The target is the bacterial 50S ribosomal protein L29: MTMKLRKNDLLEIKKGGLTAIVAKLTQLQVERAKLAGLKMKNELKNLREPKVIRRAIAQLQTLISQVKEIK

The starting nanobody, numbered sequentially along its chain: QVQLQESGGGLVQAGSSLRLACAATGSSSFSANTGWYRQAPGKQRGMVAIITYNGKTIYADSVKGRFTISRDNAKNTVYLQMNSLKPEDTATYYCHAFSLPSGGGGVRGDNYWGQGTQVTVSS

The two are predicted to dock like this:
């Protein structure tokens, strides 16, 4: 499972500006919806995945706010 | 390989409208995340509007309600409709496309920038 965003991942995506940050956020939101569907059908294999993806989404939302405030 | 070409810039009076186009050319159509950015002399390049691969849009506060970003997948073109133009909108406008690999946990992607089109708004 590789949806976890580490410090170097955040630095790398930040290099692509808001376009890249929003792109990754959108990708993760789609994945979160897929995991919710699997969980509802009792088909989710790794029960830690929803927590990991929620944290990654929060990290990107924070990054967007920081970039927009700084301009 | 994908190339981006901006067009539609020009010199107009305040209150006028312009439509910028960012055409993607290359080996295939792409579902890229596309952003319009602008840079005025002496300023840093700033985000104007973004449209994601699945159609979500985001705007800078300074352009909300006046600018609209849209995509025509058949033409591989992203548009920026700019209404009620103001002198402070004067800038070089750049198109940026960013694609992530599908199904990936990675953060590396393909970056493409256009060369820019000038928009000058006189009072």
């Amino acid at each position: 499972m590789t949806m976890k965003l580490r410090k170097n991942d955040l630095l790398e995506i930040k290099k692509g500006g808001l376009t890249a940050i929003v792109a990754k956020l959108t990708q993760l939101q789609v994945e979160r919806a897929k995991l919710a569907g699997l969980k509802m059908k009792n088909e989710l294999k790794n029960l830690r995945e929803p927590k990991v993806i929620r944290r990654a989404i929060a990290q990107l939302q924070t990054l967007i706010s920081q970039v927009k405030e700084i301009k | 390989q994908v190339q981006l070409q901006e067009s539609g810039g020009g010199l107009v009076q305040a209150g006028s409208s312009l439509r910028l186009a960012c055409a993607a050319t290359g080996s295939s159509s792409f579902s890229a995340n596309t952003g319009w950015y602008r840079q005025a002399p002496g300023k840093q390049r700033g985000m104007v509007a973004i449209i994601t691969y699945n159609g979500k849009t985001i705007y800078a506060d300074s352009v909300k309600g006046r600018f609209t970003i849209s995509r025509d997948n058949a033409k591989n073109t992203v548009y920026l409709q700019m209404n009620s133009l103001k002198p402070e909108d004067t800038a070089t406008y750049y198109c940026h496309a960013f694609s992530l690999p599908s199904g990936g946990g990675g953060v590396r992607g393909d970056n493409y920038w256009g060369q820019g089109t000038q928009v000058t708004v006189s009072s």

Every structure and outcome here reflects a prediction of the interface rather than a laboratory measurement.

## Step 1: G35->H

The binder's G35, in CDR1, only grazed target T19. With histidine there, the design ranked far lower and could not be placed confidently on the target. Glycine has no side chain, so the ring probably demanded room that this position lacked.

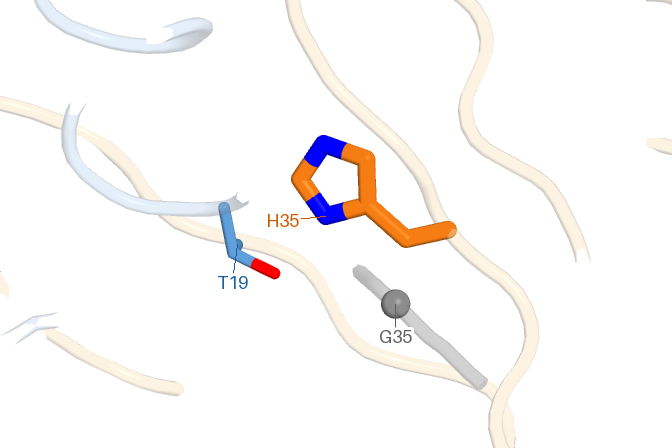
G35->H beside target T19, with the old side chain in gray, the new one in orange and target residues in blue. These views use one predicted model apiece and draw its polar contacts as dashes; the text counts only contacts that most of the models share.

## Step 2: T34->K

Next door, binder T34 also made marginal contact with target T19. The edit was computed to be strongly unfavorable, leaving no reliable pose. Lysine's length or charge may have disturbed this part of CDR1.

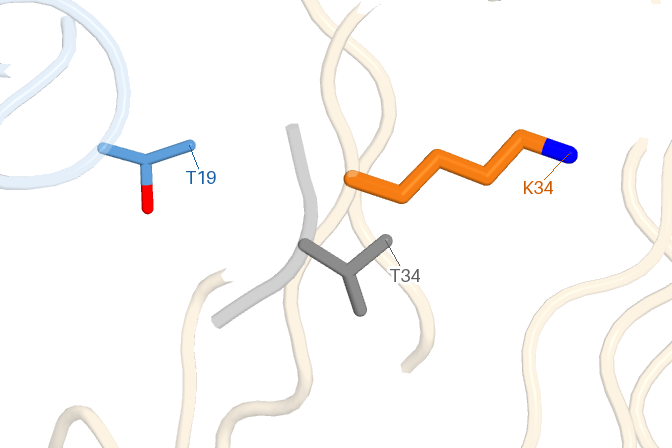
T34->K near target T19.

## Step 3: G35->R + P101->Y + G106->D + N111->Q

Binder G35, P101 and N111 brushed target T19, Q27 and G16 respectively, while the G106 backbone hydrogen-bonded to target K24. Predicted affinity decreased sharply, and the binding mode became uncertain. Given step 1, arginine at 35 was a suspect, though the CDR3 edits could also have contributed.

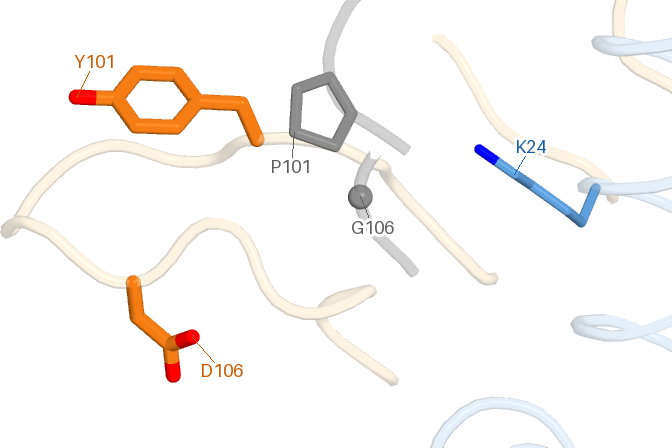
P101->Y and G106->D overlaid on the baseline pose, with target K24.

## Step 4: T52->V + H96->N + F98->Y + N111->S

In CDR2, T52 lay against target T26. In CDR3, H96 packed against and hydrogen-bonded to target T19, F98 contacted target I13 and A20, and N111 skimmed target G16. This combination ranked higher and became the baseline.

V52 touched target A23 as well as T26, and Y98 sat over A20 and A23. N96 kept the T19 contacts and added a hydrogen bond to the target's G16 backbone, while S111 remained peripheral. Elsewhere, binder Y37 gained a bond to the target's L18 backbone, and binder G104 lost its bond to K24. Valine plausibly suited the nonpolar helix face, and asparagine the exposed backbone, but no edit could be credited individually.

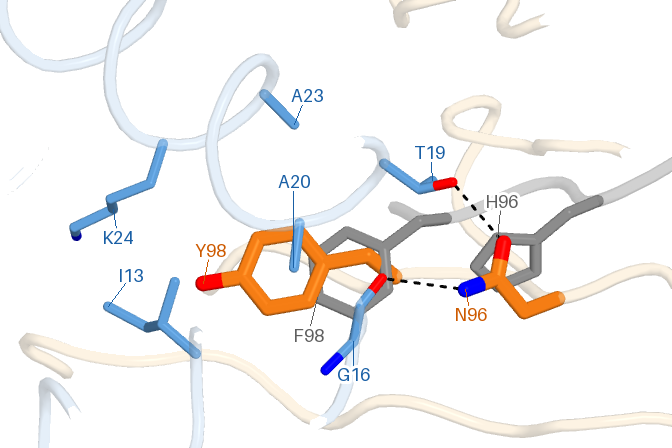
F98->Y and H96->N with target I13, G16, T19, A20 and A23.

## Step 5: N96->K + Y98->L + G106->D

Binder N96 bonded to target G16 and T19, Y98 covered target A20 and A23, and G106 now barely reached target K24. The variant was predicted to bind much worse, with no dependable placement. Lysine probably could not reproduce asparagine's short-range hydrogen bonds, although losing the aromatic ring or the flexible glycine may also have mattered.

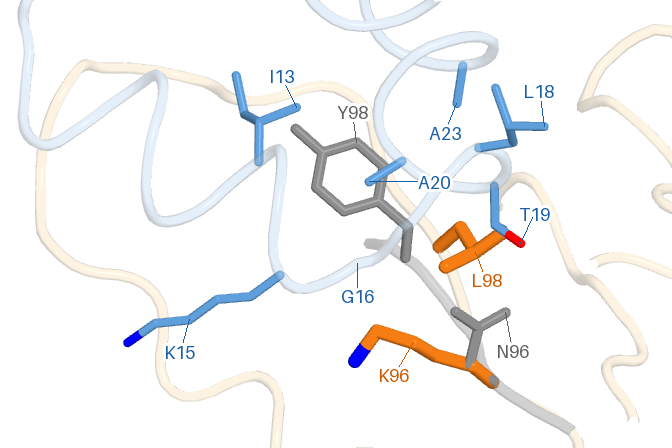
Y98->L and N96->K overlaid on the baseline pose, with target G16, T19, A20 and A23.

## Step 6: T34->D + Y53->F + I58->L + S111->D

Binder Y53 rested on target T26 and hydrogen-bonded to the Q27 backbone, and I58 packed against target V22. T34 lightly touched target T19, as S111 did G16 and A20. The set ranked far worse and gave no trustworthy complex. Phenylalanine lacks tyrosine's hydrogen-bonding hydroxyl, and the aspartates introduced charge near uncharged target residues; either could have been costly.

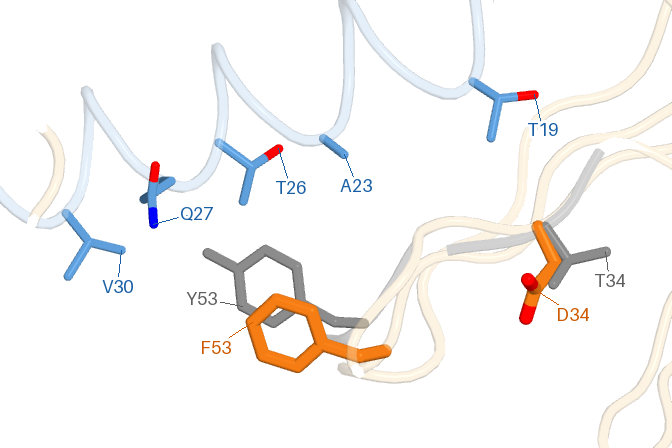
Y53->F and T34->D overlaid on the baseline pose, with target T19, T26 and Q27.

## Step 7: T34->N

Binder T34 still had only its glancing contact with target T19. Predicted affinity increased with asparagine, and the edit was carried forward.

N34 itself touched T19 no more closely, but binder I50 regained packing against target V22, lost in step 4, and framework W113 settled against target G16. The local contacts did not explain the gain. A compact, neutral amide may have seated the nanobody better, in a position where the lysine and aspartate variants had fared poorly.

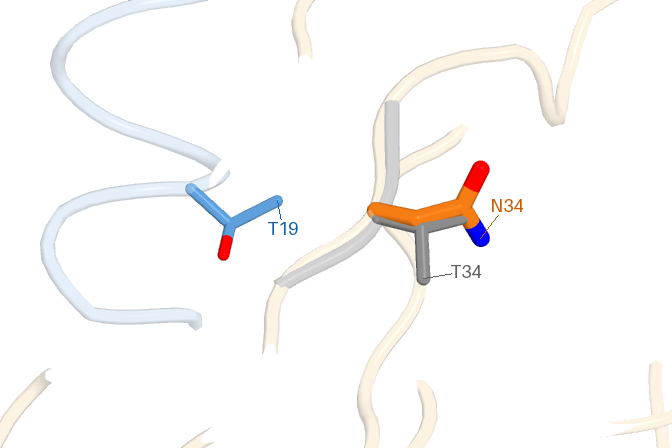
T34->N near target T19.

## Step 8: V52->T + Y98->F + S111->N

These edits restored starting residues. Binder V52 had been packing against target V22, A23 and T26, Y98 against A20 and A23, and S111 faintly against G16 and A20. The reversion was computed to be highly unfavorable, and the pose became unreliable. Since the starting design had accommodated all three residues, their value apparently depended on context, perhaps on N96 or N34.

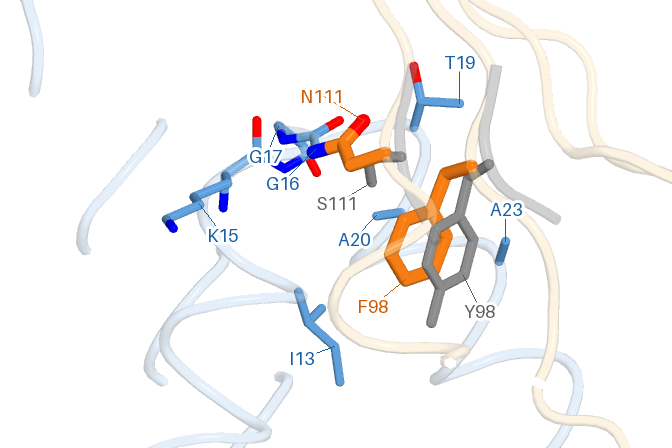
Y98->F and S111->N overlaid on the baseline pose, with target G16, A20 and A23.

## Step 9: Y53->I + N54->Y + Y98->W + G105->A

Binder Y53 engaged target T26 and the Q27 backbone, N54 grazed T26, and Y98 lay over target A20 and A23. G105 had no consistent partner. The design ranked much lower, without a convincing binding mode. Isoleucine could not supply Y53's hydrogen bond, and tryptophan may have been too large at 98.

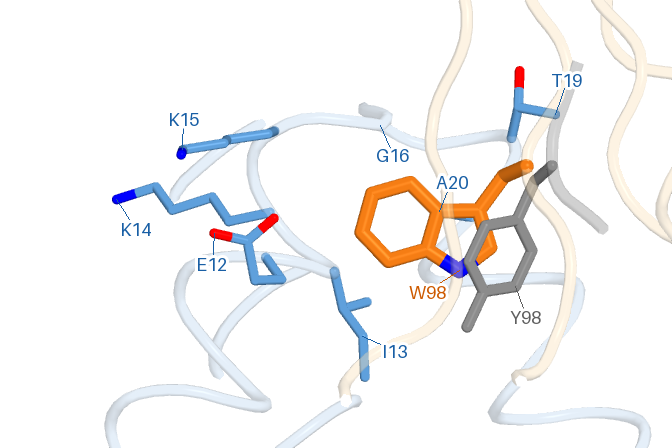
Y98->W overlaid on the baseline pose, with target I13, G16, T19 and A20.

## Step 10: Y53->L + G104->L + G105->A

Binder Y53 again started from its contacts with target T26 and Q27, while G104 skimmed Q27 and G105 made no lasting contact. This variant was predicted to bind worse.

L104 found packing against target M1, M3 and E31, and A105 just reached M1. However, L53 no longer held the target, and binder L100 lost target A23. The new contacts near the target's N-terminus seemingly did not repay those lost along the helix.

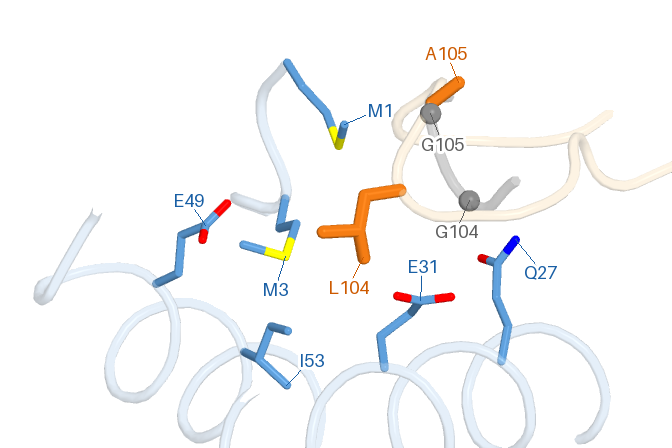
G104->L and G105->A with target M1, M3, Q27 and E31.

## Step 11: N96->T + P101->F + R108->G + S111->R

Binder N96 bonded to target G16 and T19, and R108 lay across target D9, E12 and I13, forming a salt bridge with D9. P101 lightly touched target Q27, and S111 target G16 and A20. Predicted affinity decreased steeply, and no pose was credible. Glycine stripped away the side chain covering the acidic patch, a likely cost alongside the loss of N96.

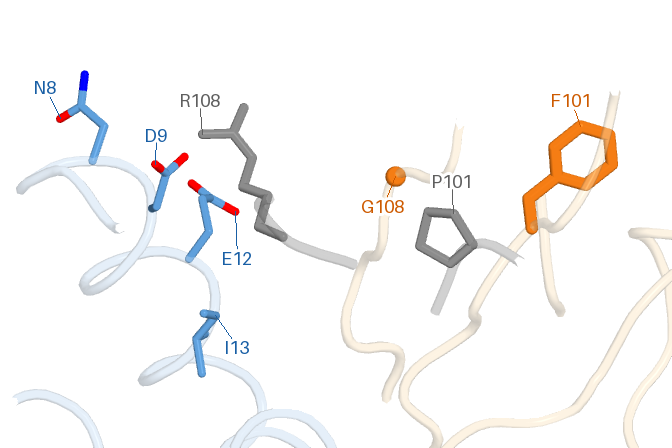
R108->G and P101->F overlaid on the baseline pose, with target D9, E12 and I13.

## Step 12: G103->L + V107->N + R108->H

Binder G103 had no stable contact. V107 packed against target L5 and D9, its backbone bonding to K24, and R108 held the D9 salt bridge while touching E12 and I13. The variant ranked better and took over as the baseline.

L103 now packed against target M3, Q27 and E31. N107 kept valine's contacts and added a hydrogen bond to the target's K4 backbone. H108 preserved arginine's packing and exchanged the salt bridge for a hydrogen bond to D9, while binder Y98 lost target A23. Unlike in step 10, a leucine reached M3 with Y53 still in place. That packing and the added backbone bond plausibly helped, though their shares were unresolved.

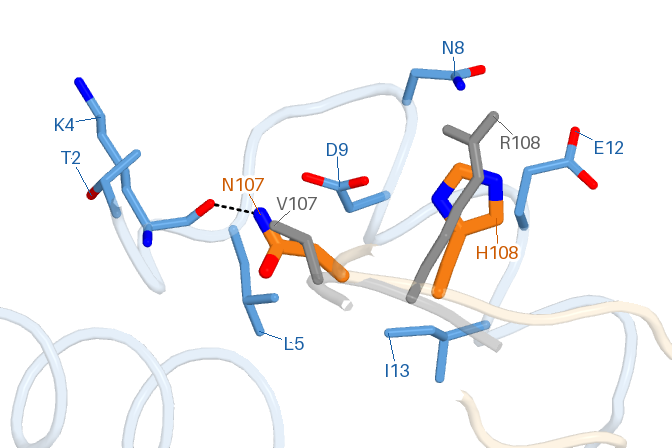
V107->N and R108->H with target K4, L5, D9, E12 and I13.

## Step 13: N33->K + G35->L + L103->D

Binder N33 packed against target A23, G35 bordered target T19, and L103 covered target M3, Q27 and E31. Together the edits were computed to be very unfavorable, leaving the complex poorly defined. Aspartate would have brought negative charge toward E31, and both CDR1 edits added bulk near the helix.

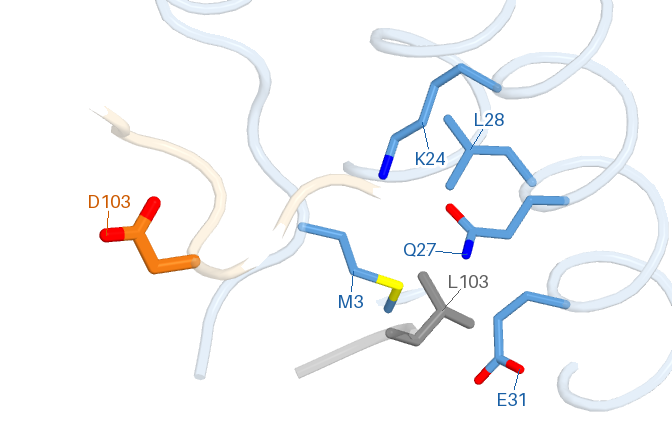
L103->D overlaid on the baseline pose, with target M3, Q27 and E31.

## Step 14: Y98->D + P101->H + S102->V

Binder Y98 rested on target A20, the P101 backbone now hydrogen-bonded to target Q27, and S102 brushed Q27. The result ranked far below the baseline and had no secure pose. A carboxylate is a poor partner for alanine's methyl group, and removing proline may have loosened the loop.

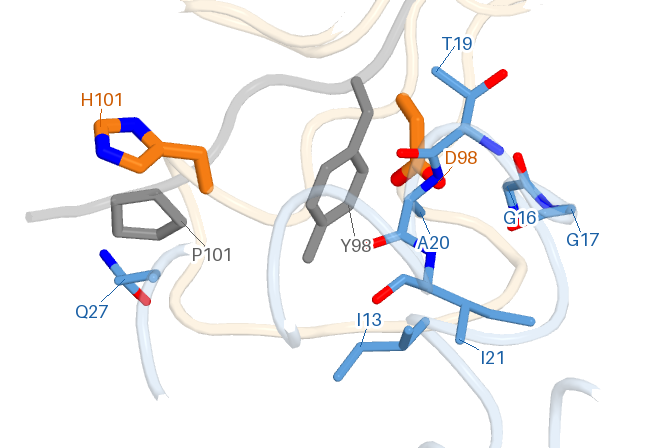
P101->H and Y98->D overlaid on the baseline pose, with target A20 and Q27.

## Step 15: G35->F + Y53->W + Y98->F

Binder G35 sat beside target T19, Y53 packed against target T26 and Q27 while bonding to the Q27 backbone, and Y98 touched target A20. Binding was predicted to be much worse, with the placement in doubt. Crowding at 35 would fit the earlier results, but both tyrosines were replaced too.

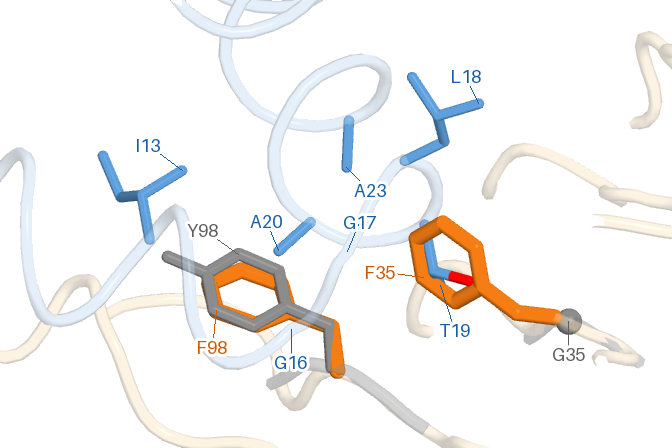
Y98->F and G35->F overlaid on the baseline pose, with target T19 and A20.

## Step 16: V52->Y + H108->Y + S111->Q

Binder V52 fitted against target V22 and A23, and H108 bonded to target D9 while contacting E12 and I13. S111 by now hydrogen-bonded to the target's G16 backbone. The design ranked far worse and could not be positioned reliably. Every edit enlarged a residue already in contact, so overpacking was a reasonable explanation.

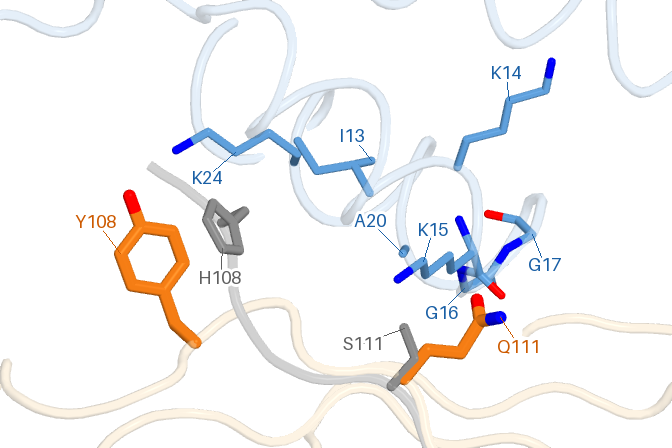
H108->Y and S111->Q overlaid on the baseline pose, with target I13, G16 and A20.

## Step 17: N33->Q

Binder N33 lay against target A23. Lengthening it to glutamine greatly decreased predicted affinity, and no well-supported pose remained. The amide chemistry was unchanged, which pointed to a tight limit on side-chain length.

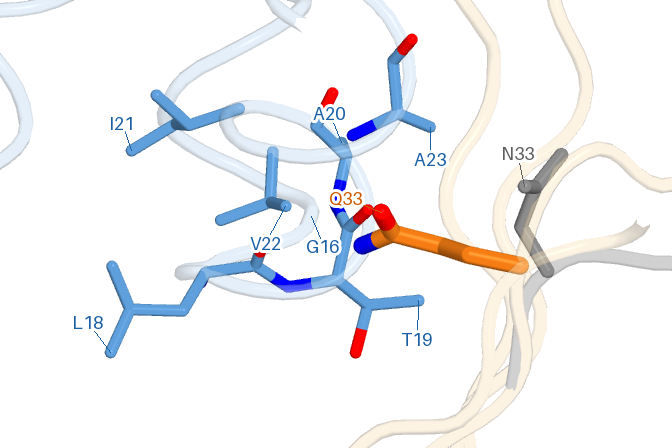
N33->Q overlaid on the baseline pose, with target T19, V22 and A23.

## The design and its target

The best design came from step 12 and carried T34->N + T52->V + H96->N + F98->Y + G103->L + V107->N + R108->H + N111->S. It ranked far above the start, with a confidently predicted interface.

Its sequence: QVQLQESGGGLVQAGSSLRLACAATGSSSFSANNGWYRQAPGKQRGMVAIIVYNGKTIYADSVKGRFTISRDNAKNTVYLQMNSLKPEDTATYYCNAYSLPSLGGGNHGDSYWGQGTQVTVSS

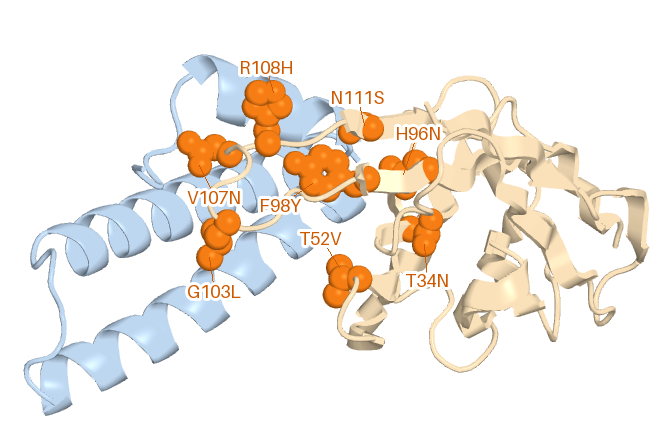
The final complex, with the target in pale blue, the binder in pale orange and side chains differing from the start as orange spheres.

The predictions favored close cover of the target helix from L18 to Q27. The binder supplied aliphatic side chains through M47, I50, V52, I58 and L100, with Y98 over target A20 and L103 extending to target M3 and E31. Neutral hydrogen-bonding groups suited the accessible target backbone: binder Y37 at L18 and T19, Y53 at Q27, N96 and S111 at G16, W113 at K15, and N107 at K4. Against target D9, E12 and I13, binder H108 provided packing and a hydrogen bond without needing arginine's salt bridge.

The clearest predicted preferences, from single edits, were in CDR1: asparagine at 33 and 34 and glycine at 35, with longer or bulkier residues there best avoided. Variants that replaced Y53, Y98 or N96, or introduced aspartate, also consistently ranked lower, although those edits were only ever tested in combination.